Reshaping an antibody Fv against a DUF6894 protein

The target, a DUF6894 domain-containing protein from Pseudomonadota: MPRYFFHTQIGEDVISDPTGIELRDPDAAWEAARETIRAALRHPQDQARLMTACLVVADADGEVVLEFPFSEAVALPADGTPTRH

The starting Fv: VH: DVQLQESGPSLVKPSQTLSLTCSVTGDSISSSRWSWIRKFPGNRLEYMGYVRSGGKTYYNPSLKSRISITRDTSKNQYYLDLNSVTTEDTATYYCANDFNFYWGQGTLVTVSA VL: DIVLTQSPATLSVTPGNSVSLSCRASQSVFKFLHWYQQKSHESPRLLIKYSSTLASGIPSRFRGRGRGTRFRLSINSVETEDFGMYFCQQLIGRFYTFGGGTKLEIK

Computed backbone of the complex, before any changes:
């Protein structure tokens, strides 16, 4: 399975994901990113800052596959739980 | 309420630089992803490039030698420069926010001798 | 490079009838495809995001479906305000490229 890296862009800062996670495809990466964001937003002290953040999903070659704004995670309906290792 | 508005000249001569400003109100351009898109006669849309949070810029390879996108966060504006224009660059130019789906009204730029 | 091919190029319809517009990608974009409407002298308006999610304020007569390389936009009971251009846009990678458009016009 491909490995995807979930970096967080907040303003000028980037919080890099050094490990990544193996997921089936970019749809699984989208659902994993969405759940990660929703979990982070349950902490109310960070919500205002995080609502302007973006999750950048990259492949093992460092190529950007998709970008996922934190604000979209709360706006879109859930389709199901992605499979994780 | 987020609003984007393009401004700049409506007529540019061949070989000159086309320069446009996008003025943004209701949101800060220091975050998110802010793009330039153009619509040619005949209704074809071309994604030109963007500036993102952190100030990094990325350009469509078809334009990379001619295009520059910059920003001024203190004015909440970002800019398009397209060098060495020809009549084929005649289009309606839009600024847009890629993540929140806001578009400017568009500005027609005609390249003519 | 991902190419989006929209068909038909022009679609003539009598108001009250239903239509379906096609967008085909040269490689899989999974569900990462938006649909826009653009009326004469207006900016593009988002209709459908991520293949099938109706954008805020868009009437339910618009419906999107598809995944991978084949996508469709349906308009049930076309109204006179629906005439104009329709574009698909893909979201894979850095550059969010567009299809060539479908013109919806009165028959």

Antibody residues are marked HC (heavy chain) or LC (light chain) and numbered sequentially along each chain. Unmarked residues belong to the target. All structures and rankings are computed rather than measured, reflecting how a predictive model judges each mutant's interface.

The site mixes acidic residues, including D27, E31, E67 and E72, with nonpolar ones such as P26, W30, L66 and P69. At the outset, HC R33 and HC R52 form salt bridges with E67, while the light chain covers the helix around W30 and reaches the strand at V65.

What happens with tyrosines spread across the interface, as in HC F99Y + LC F32Y + LC T53Y + LC L91Y?

Result: The mutant ranks worse, so the starting Fv remains the parent sequence. HC Y99 keeps the old packing and adds a hydrogen bond to E67. LC Y32 and LC Y91 bond to the backbones of P26 and E67, respectively, and LC Y53 reaches beyond L76 to W30, R34 and P77. These added contacts do not explain the decline, and no single substitution can be blamed.

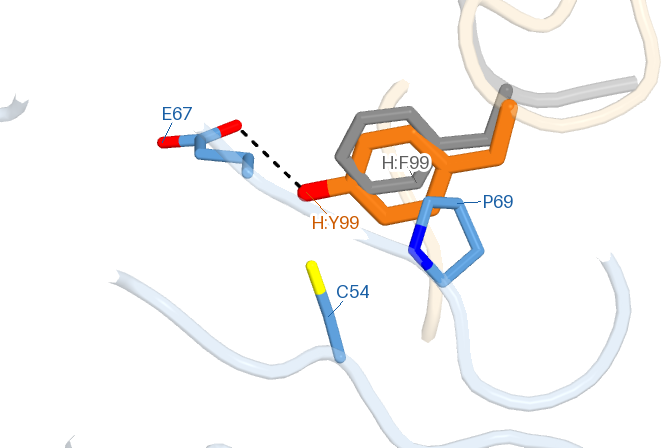
HC F99Y beside C54, E67 and P69, with the old side chain gray, the new one orange and target residues blue. The close-ups each come from a single predicted structure, whose polar contacts are dashed; a bond that most other predictions lack is treated as absent in the text.

Does it matter which positive residue CDR-L1 carries, as tested by LC K31R?

Result: Arginine ranks better and enters the parent sequence. Lysine lay against W30 and paired with E31 and D79. Arginine keeps W30 and E31 but exchanges D79 for packing and a salt bridge with D27. Its broad guanidinium group probably spans the acids on neighboring helical turns more easily.

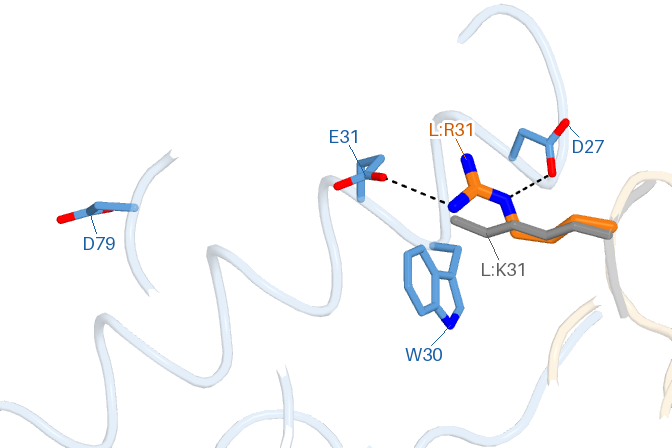
LC K31R with D27, W30, E31 and D79.

How about HC S30T + HC S31N + LC F32M + LC R94K?

Result: This combination ranks worse and is dropped. HC T30 settles against E12, HC N31 stays marginal, and LC K94 trades V64 packing for a salt bridge to E63. Where LC F32 touched P26, D27, W30 and L66, methionine retains only W30. That loss is a plausible cause, though it is not tested alone.

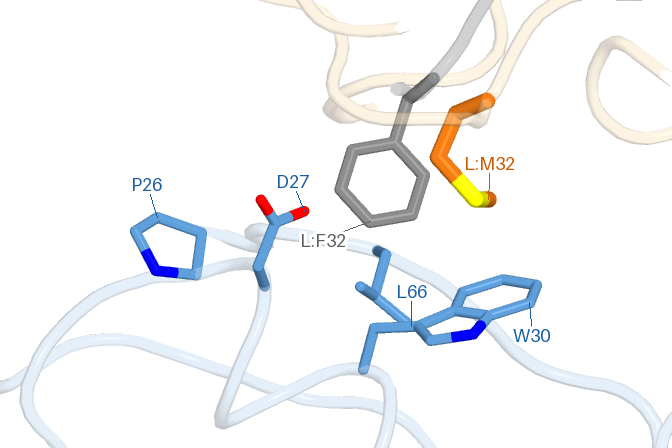
LC F32M among P26, D27, W30 and L66.

What does an aromatic ring next to W30 do, in LC R31F?

Result: It ranks far worse, and arginine stays. The mutant cannot be placed reliably on the target, so its contacts are unknown. Phenylalanine cannot form salt bridges with D27 and E31, which suggests that charge matters here.

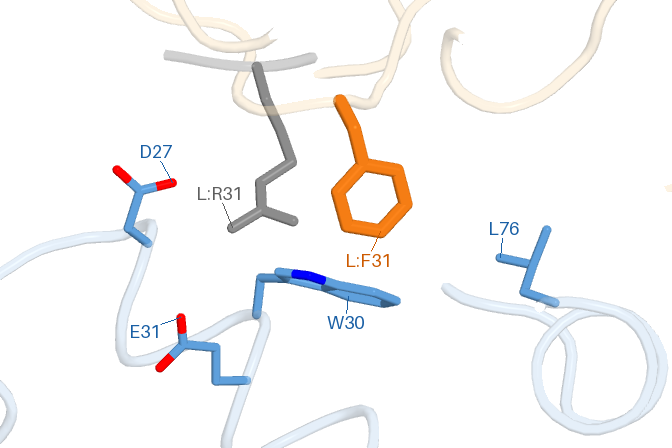
LC R31F with D27, W30, E31 and L76.

And a polar, neutral side chain there, LC R31Q?

Result: Glutamine ranks worse than the parent sequence. It only grazes D27, W30 and E31, the salt bridges vanish, and neighboring LC F32 loses D27. Polarity alone appears insufficient on this acidic helix.

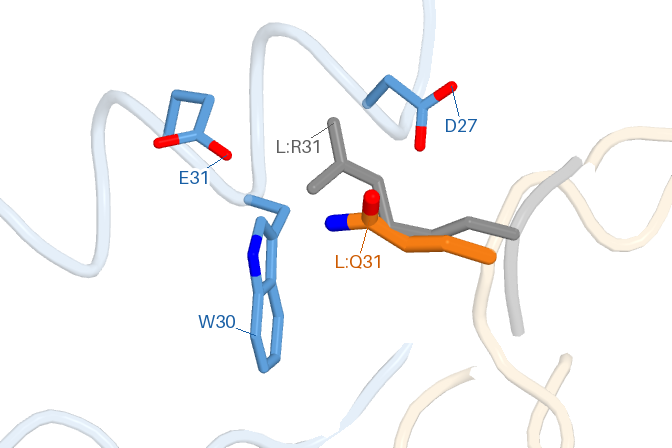
LC R31Q facing D27, W30 and E31.

What follows from putting a charge into CDR-L3 with LC L91R?

Result: The mutant ranks better and becomes the parent sequence. Leucine only brushed V65 and L66, and arginine has no consistent target partner. Elsewhere, LC Y50 gains a hydrogen bond to E72 and LC I92 meets P26, while LC F32 loses D27. The benefit may be indirect, since the arginine's own contacts do not explain it.

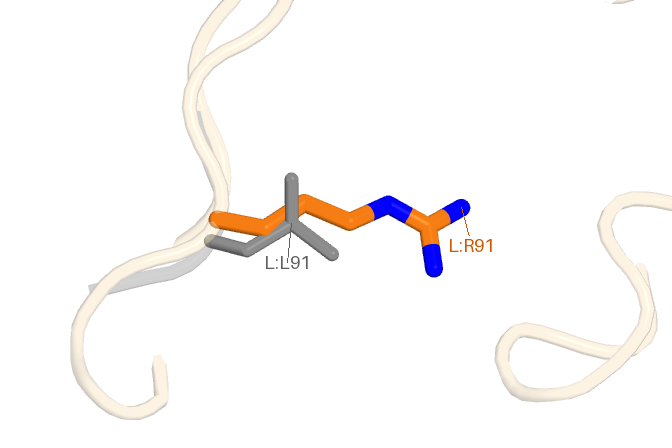
LC L91R, with no target residue near enough to draw.

Where would you place HC G54N + HC F101Y + LC T53V + LC F95N?

Result: It ranks better, and the whole set is carried forward. In CDR-H2, HC N54 replaces glycine's backbone bond to E12 with a hydrogen bond to Q9 and packing against Q9 and E12, while HC S53 engages G11. HC Y101 hydrogen-bonds to E72, which phenylalanine hardly reached. LC V53 rests on L76 where threonine met P77, and LC 95 still has no lasting contact. The new polar bonds may help, but the credit cannot be divided.

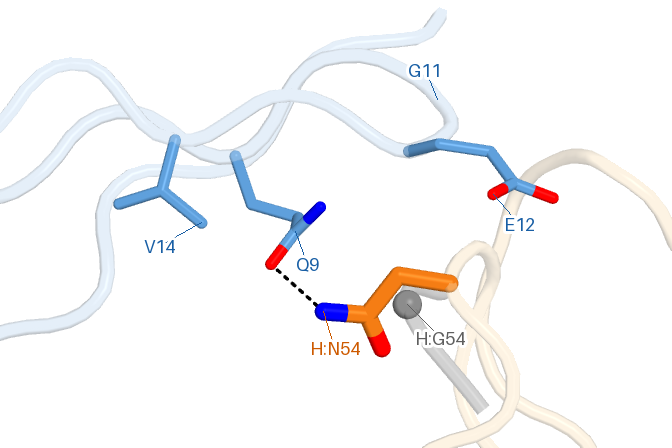
HC G54N near Q9, G11, E12 and V14.

What about a larger side chain in CDR-H1, HC S31H?

Result: The ranking is essentially unchanged, and the parent sequence keeps serine. Histidine leans on T52, which serine only skimmed, but this extra contact seems to count for little.

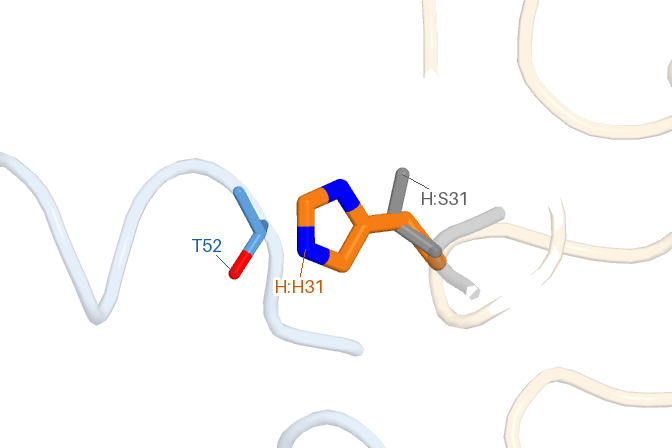
HC S31H next to T52.

How does CDR-L2 respond to LC V53W?

Result: Tryptophan ranks far worse and is not kept. It retains valine's contact with L76 and adds W30 and P77, while HC S53 loses its packing against G11. The contacts do not readily explain so large a drop. Perhaps the bulky ring disturbs how the Fv sits, which would also fit the earlier mutant containing LC Y53.

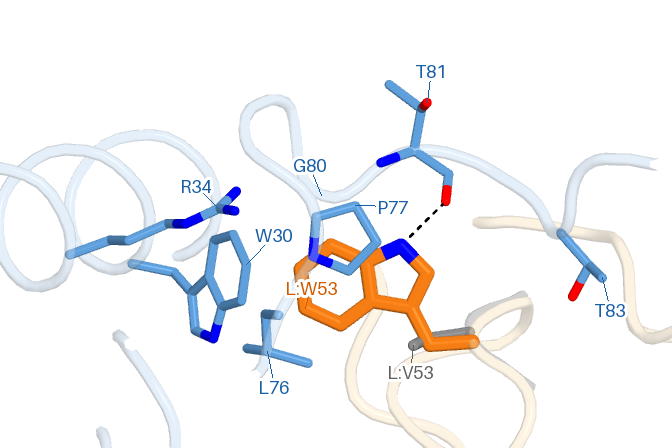
LC V53W with nearby target residues, including W30, R34, L76 and P77.

What do you expect from HC R33H + HC N54H + HC F99H + LC L54I?

Result: This mutant ranks far worse, leaving the parent sequence in place. HC H33 makes a hydrogen bond to E67 instead of a salt bridge. HC H54 leaves Q9 for the backbone from G11 to D13, HC H99 gives up C54 while gaining E67 and E72, and LC I54, like the leucine, has no regular partner. HC R71 also loses its salt bridge to E12. Histidine is mostly neutral, so weaker charge pairing may contribute, although the substitutions cannot be separated.

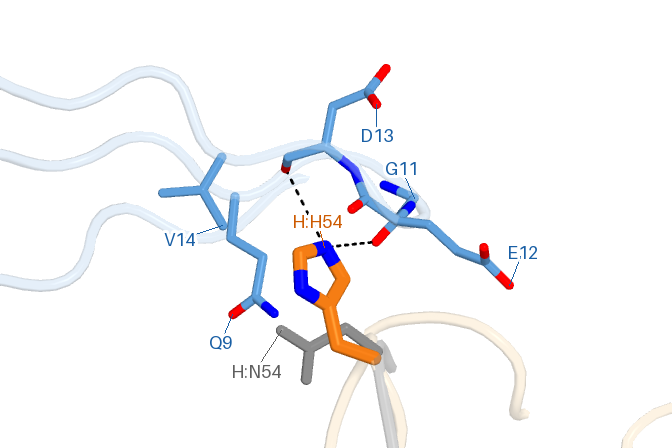
HC N54H alongside Q9, G11, E12, D13 and V14.

What if CDR-L1 takes a small polar residue, LC F32T?

Result: On its own, this substitution ranks far worse. Phenylalanine lay against P26, W30 and L66, whereas threonine scarcely reaches W30. LC F30 also loses D25, and LC R31 loses its backbone bond to D27. The ring, which is retained, probably fills this nonpolar patch and steadies the loop, consistent with methionine's reduced packing earlier.

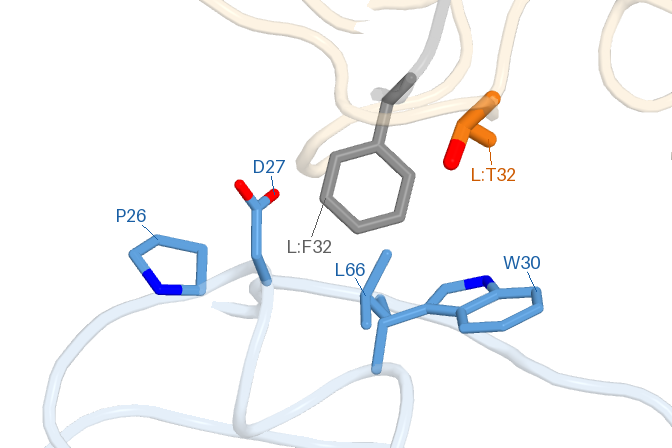
LC F32T amid P26, D27, W30 and L66.

How does adding a side chain in CDR-L3 play out, with LC G93D?

Result: Aspartate ranks far worse, so glycine remains. The main-chain hydrogen bond between glycine and V65 disappears, and aspartate finds no stable partner. Farther away, HC N54 loses its bond to Q9. Glycine may permit a close backbone approach, and another acid is probably unwelcome on this negative surface.

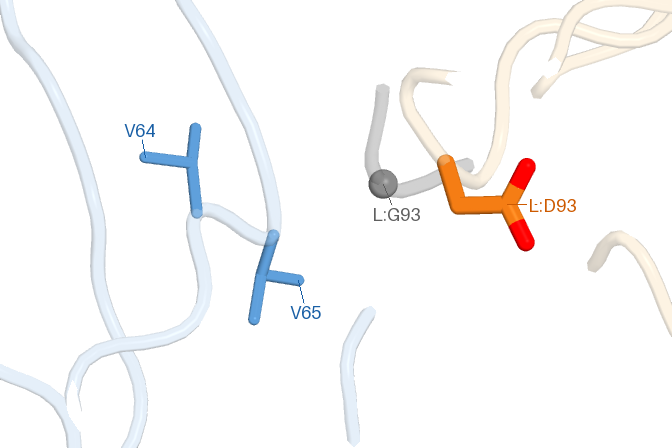
LC G93D beside V64 and V65.

Where does HC S53N + HC N54S + LC Y50V + LC R94K land?

Result: It ranks worse and is set aside. HC N53 keeps the G11 contacts and adds Q9, but HC S54 largely withdraws from Q9 and E12. LC V50 loses tyrosine's hold on E72 and most of its contact with W30, while LC K94 keeps V64 without the E63 salt bridge. Any of these losses could contribute.

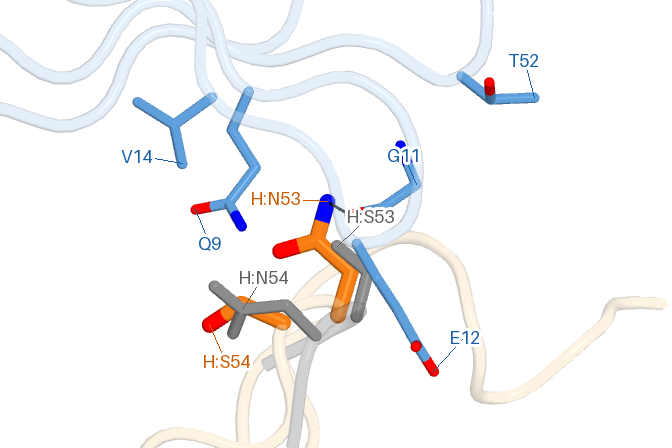
HC S53N + HC N54S with Q9, G11, E12, V14 and T52.

What does a positive charge near D25 and D27 bring, in LC F30R?

Result: The mutant ranks far worse and is discarded. Phenylalanine lay along D25, P26 and D27, but with arginine the prediction yields no trustworthy arrangement of the complex. Ring packing may matter more here than matching the nearby charges.

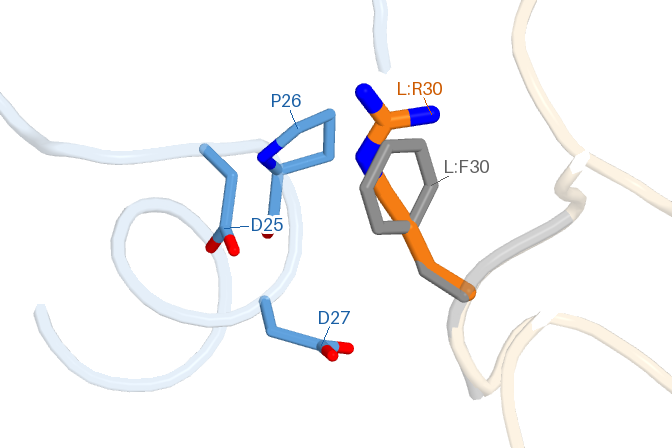
LC F30R laid onto the parent sequence's pose, with D25, P26 and D27.

And exchanging one hydrophobic residue for another in CDR-H3, HC F99I?

Result: Isoleucine ranks far worse, and phenylalanine stays. The ring covered C54 and P69, whereas the branched side chain reaches only P69, and HC S53 no longer lies against G11. Shape and reach seem to matter beyond hydrophobicity. The more polar rings, tyrosine and histidine, appeared here only in combinations, which also fell behind.

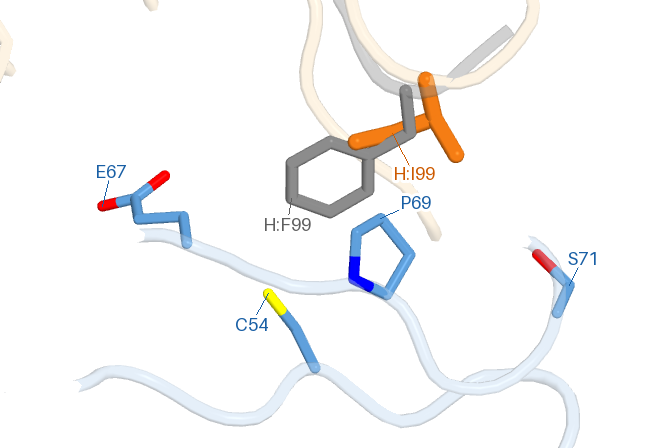
HC F99I near C54, E67, P69 and S71.

The best design overall carries HC G54N + HC F101Y + LC K31R + LC T53V + LC L91R + LC F95N. It ranks far better than the starting Fv, and its interface is predicted with confidence.

Its sequence: VH: DVQLQESGPSLVKPSQTLSLTCSVTGDSISSSRWSWIRKFPGNRLEYMGYVRSNGKTYYNPSLKSRISITRDTSKNQYYLDLNSVTTEDTATYYCANDFNYYWGQGTLVTVSA VL: DIVLTQSPATLSVTPGNSVSLSCRASQSVFRFLHWYQQKSHESPRLLIKYSSVLASGIPSRFRGRGRGTRFRLSINSVETEDFGMYFCQQRIGRNYTFGGGTKLEIK

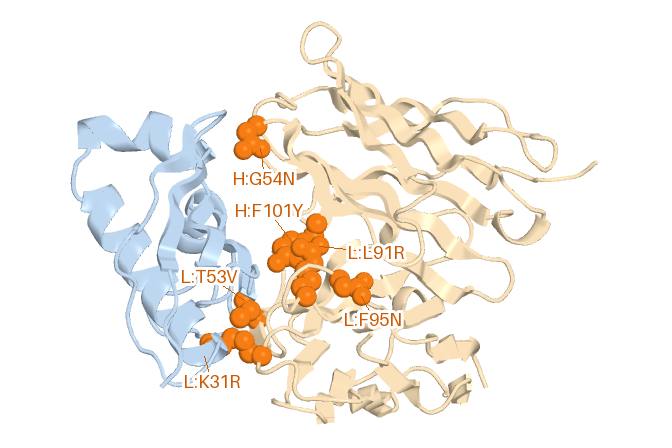
The whole final complex, with the target pale blue, the binder pale orange and side chains that differ from the start as orange spheres.

What, then, does this target want? The predictions favor phenylalanines at LC 30, LC 32 and HC 99, covering the surfaces around P26, W30 and P69. Around these they favor positive side chains facing acids, most clearly LC R31 at D27 and E31, with HC R33 and HC R52 retained at E67. Glycine at LC 93 preserves the backbone bond to V65, and arginine at LC 91 helps without a steady contact of its own. Hydrogen bonds from HC N54 to Q9, and from HC Y101 and LC Y50 to E72, also belong to the favored design, though their support comes only from combined substitutions.

The predictions argue against replacing those phenylalanines, neutralizing LC 31, or placing a bulky ring at LC 53 or an acid at LC 93. Neither extra contacts nor extra positive charge reliably improves predicted binding, because each side chain has to suit its own part of the site.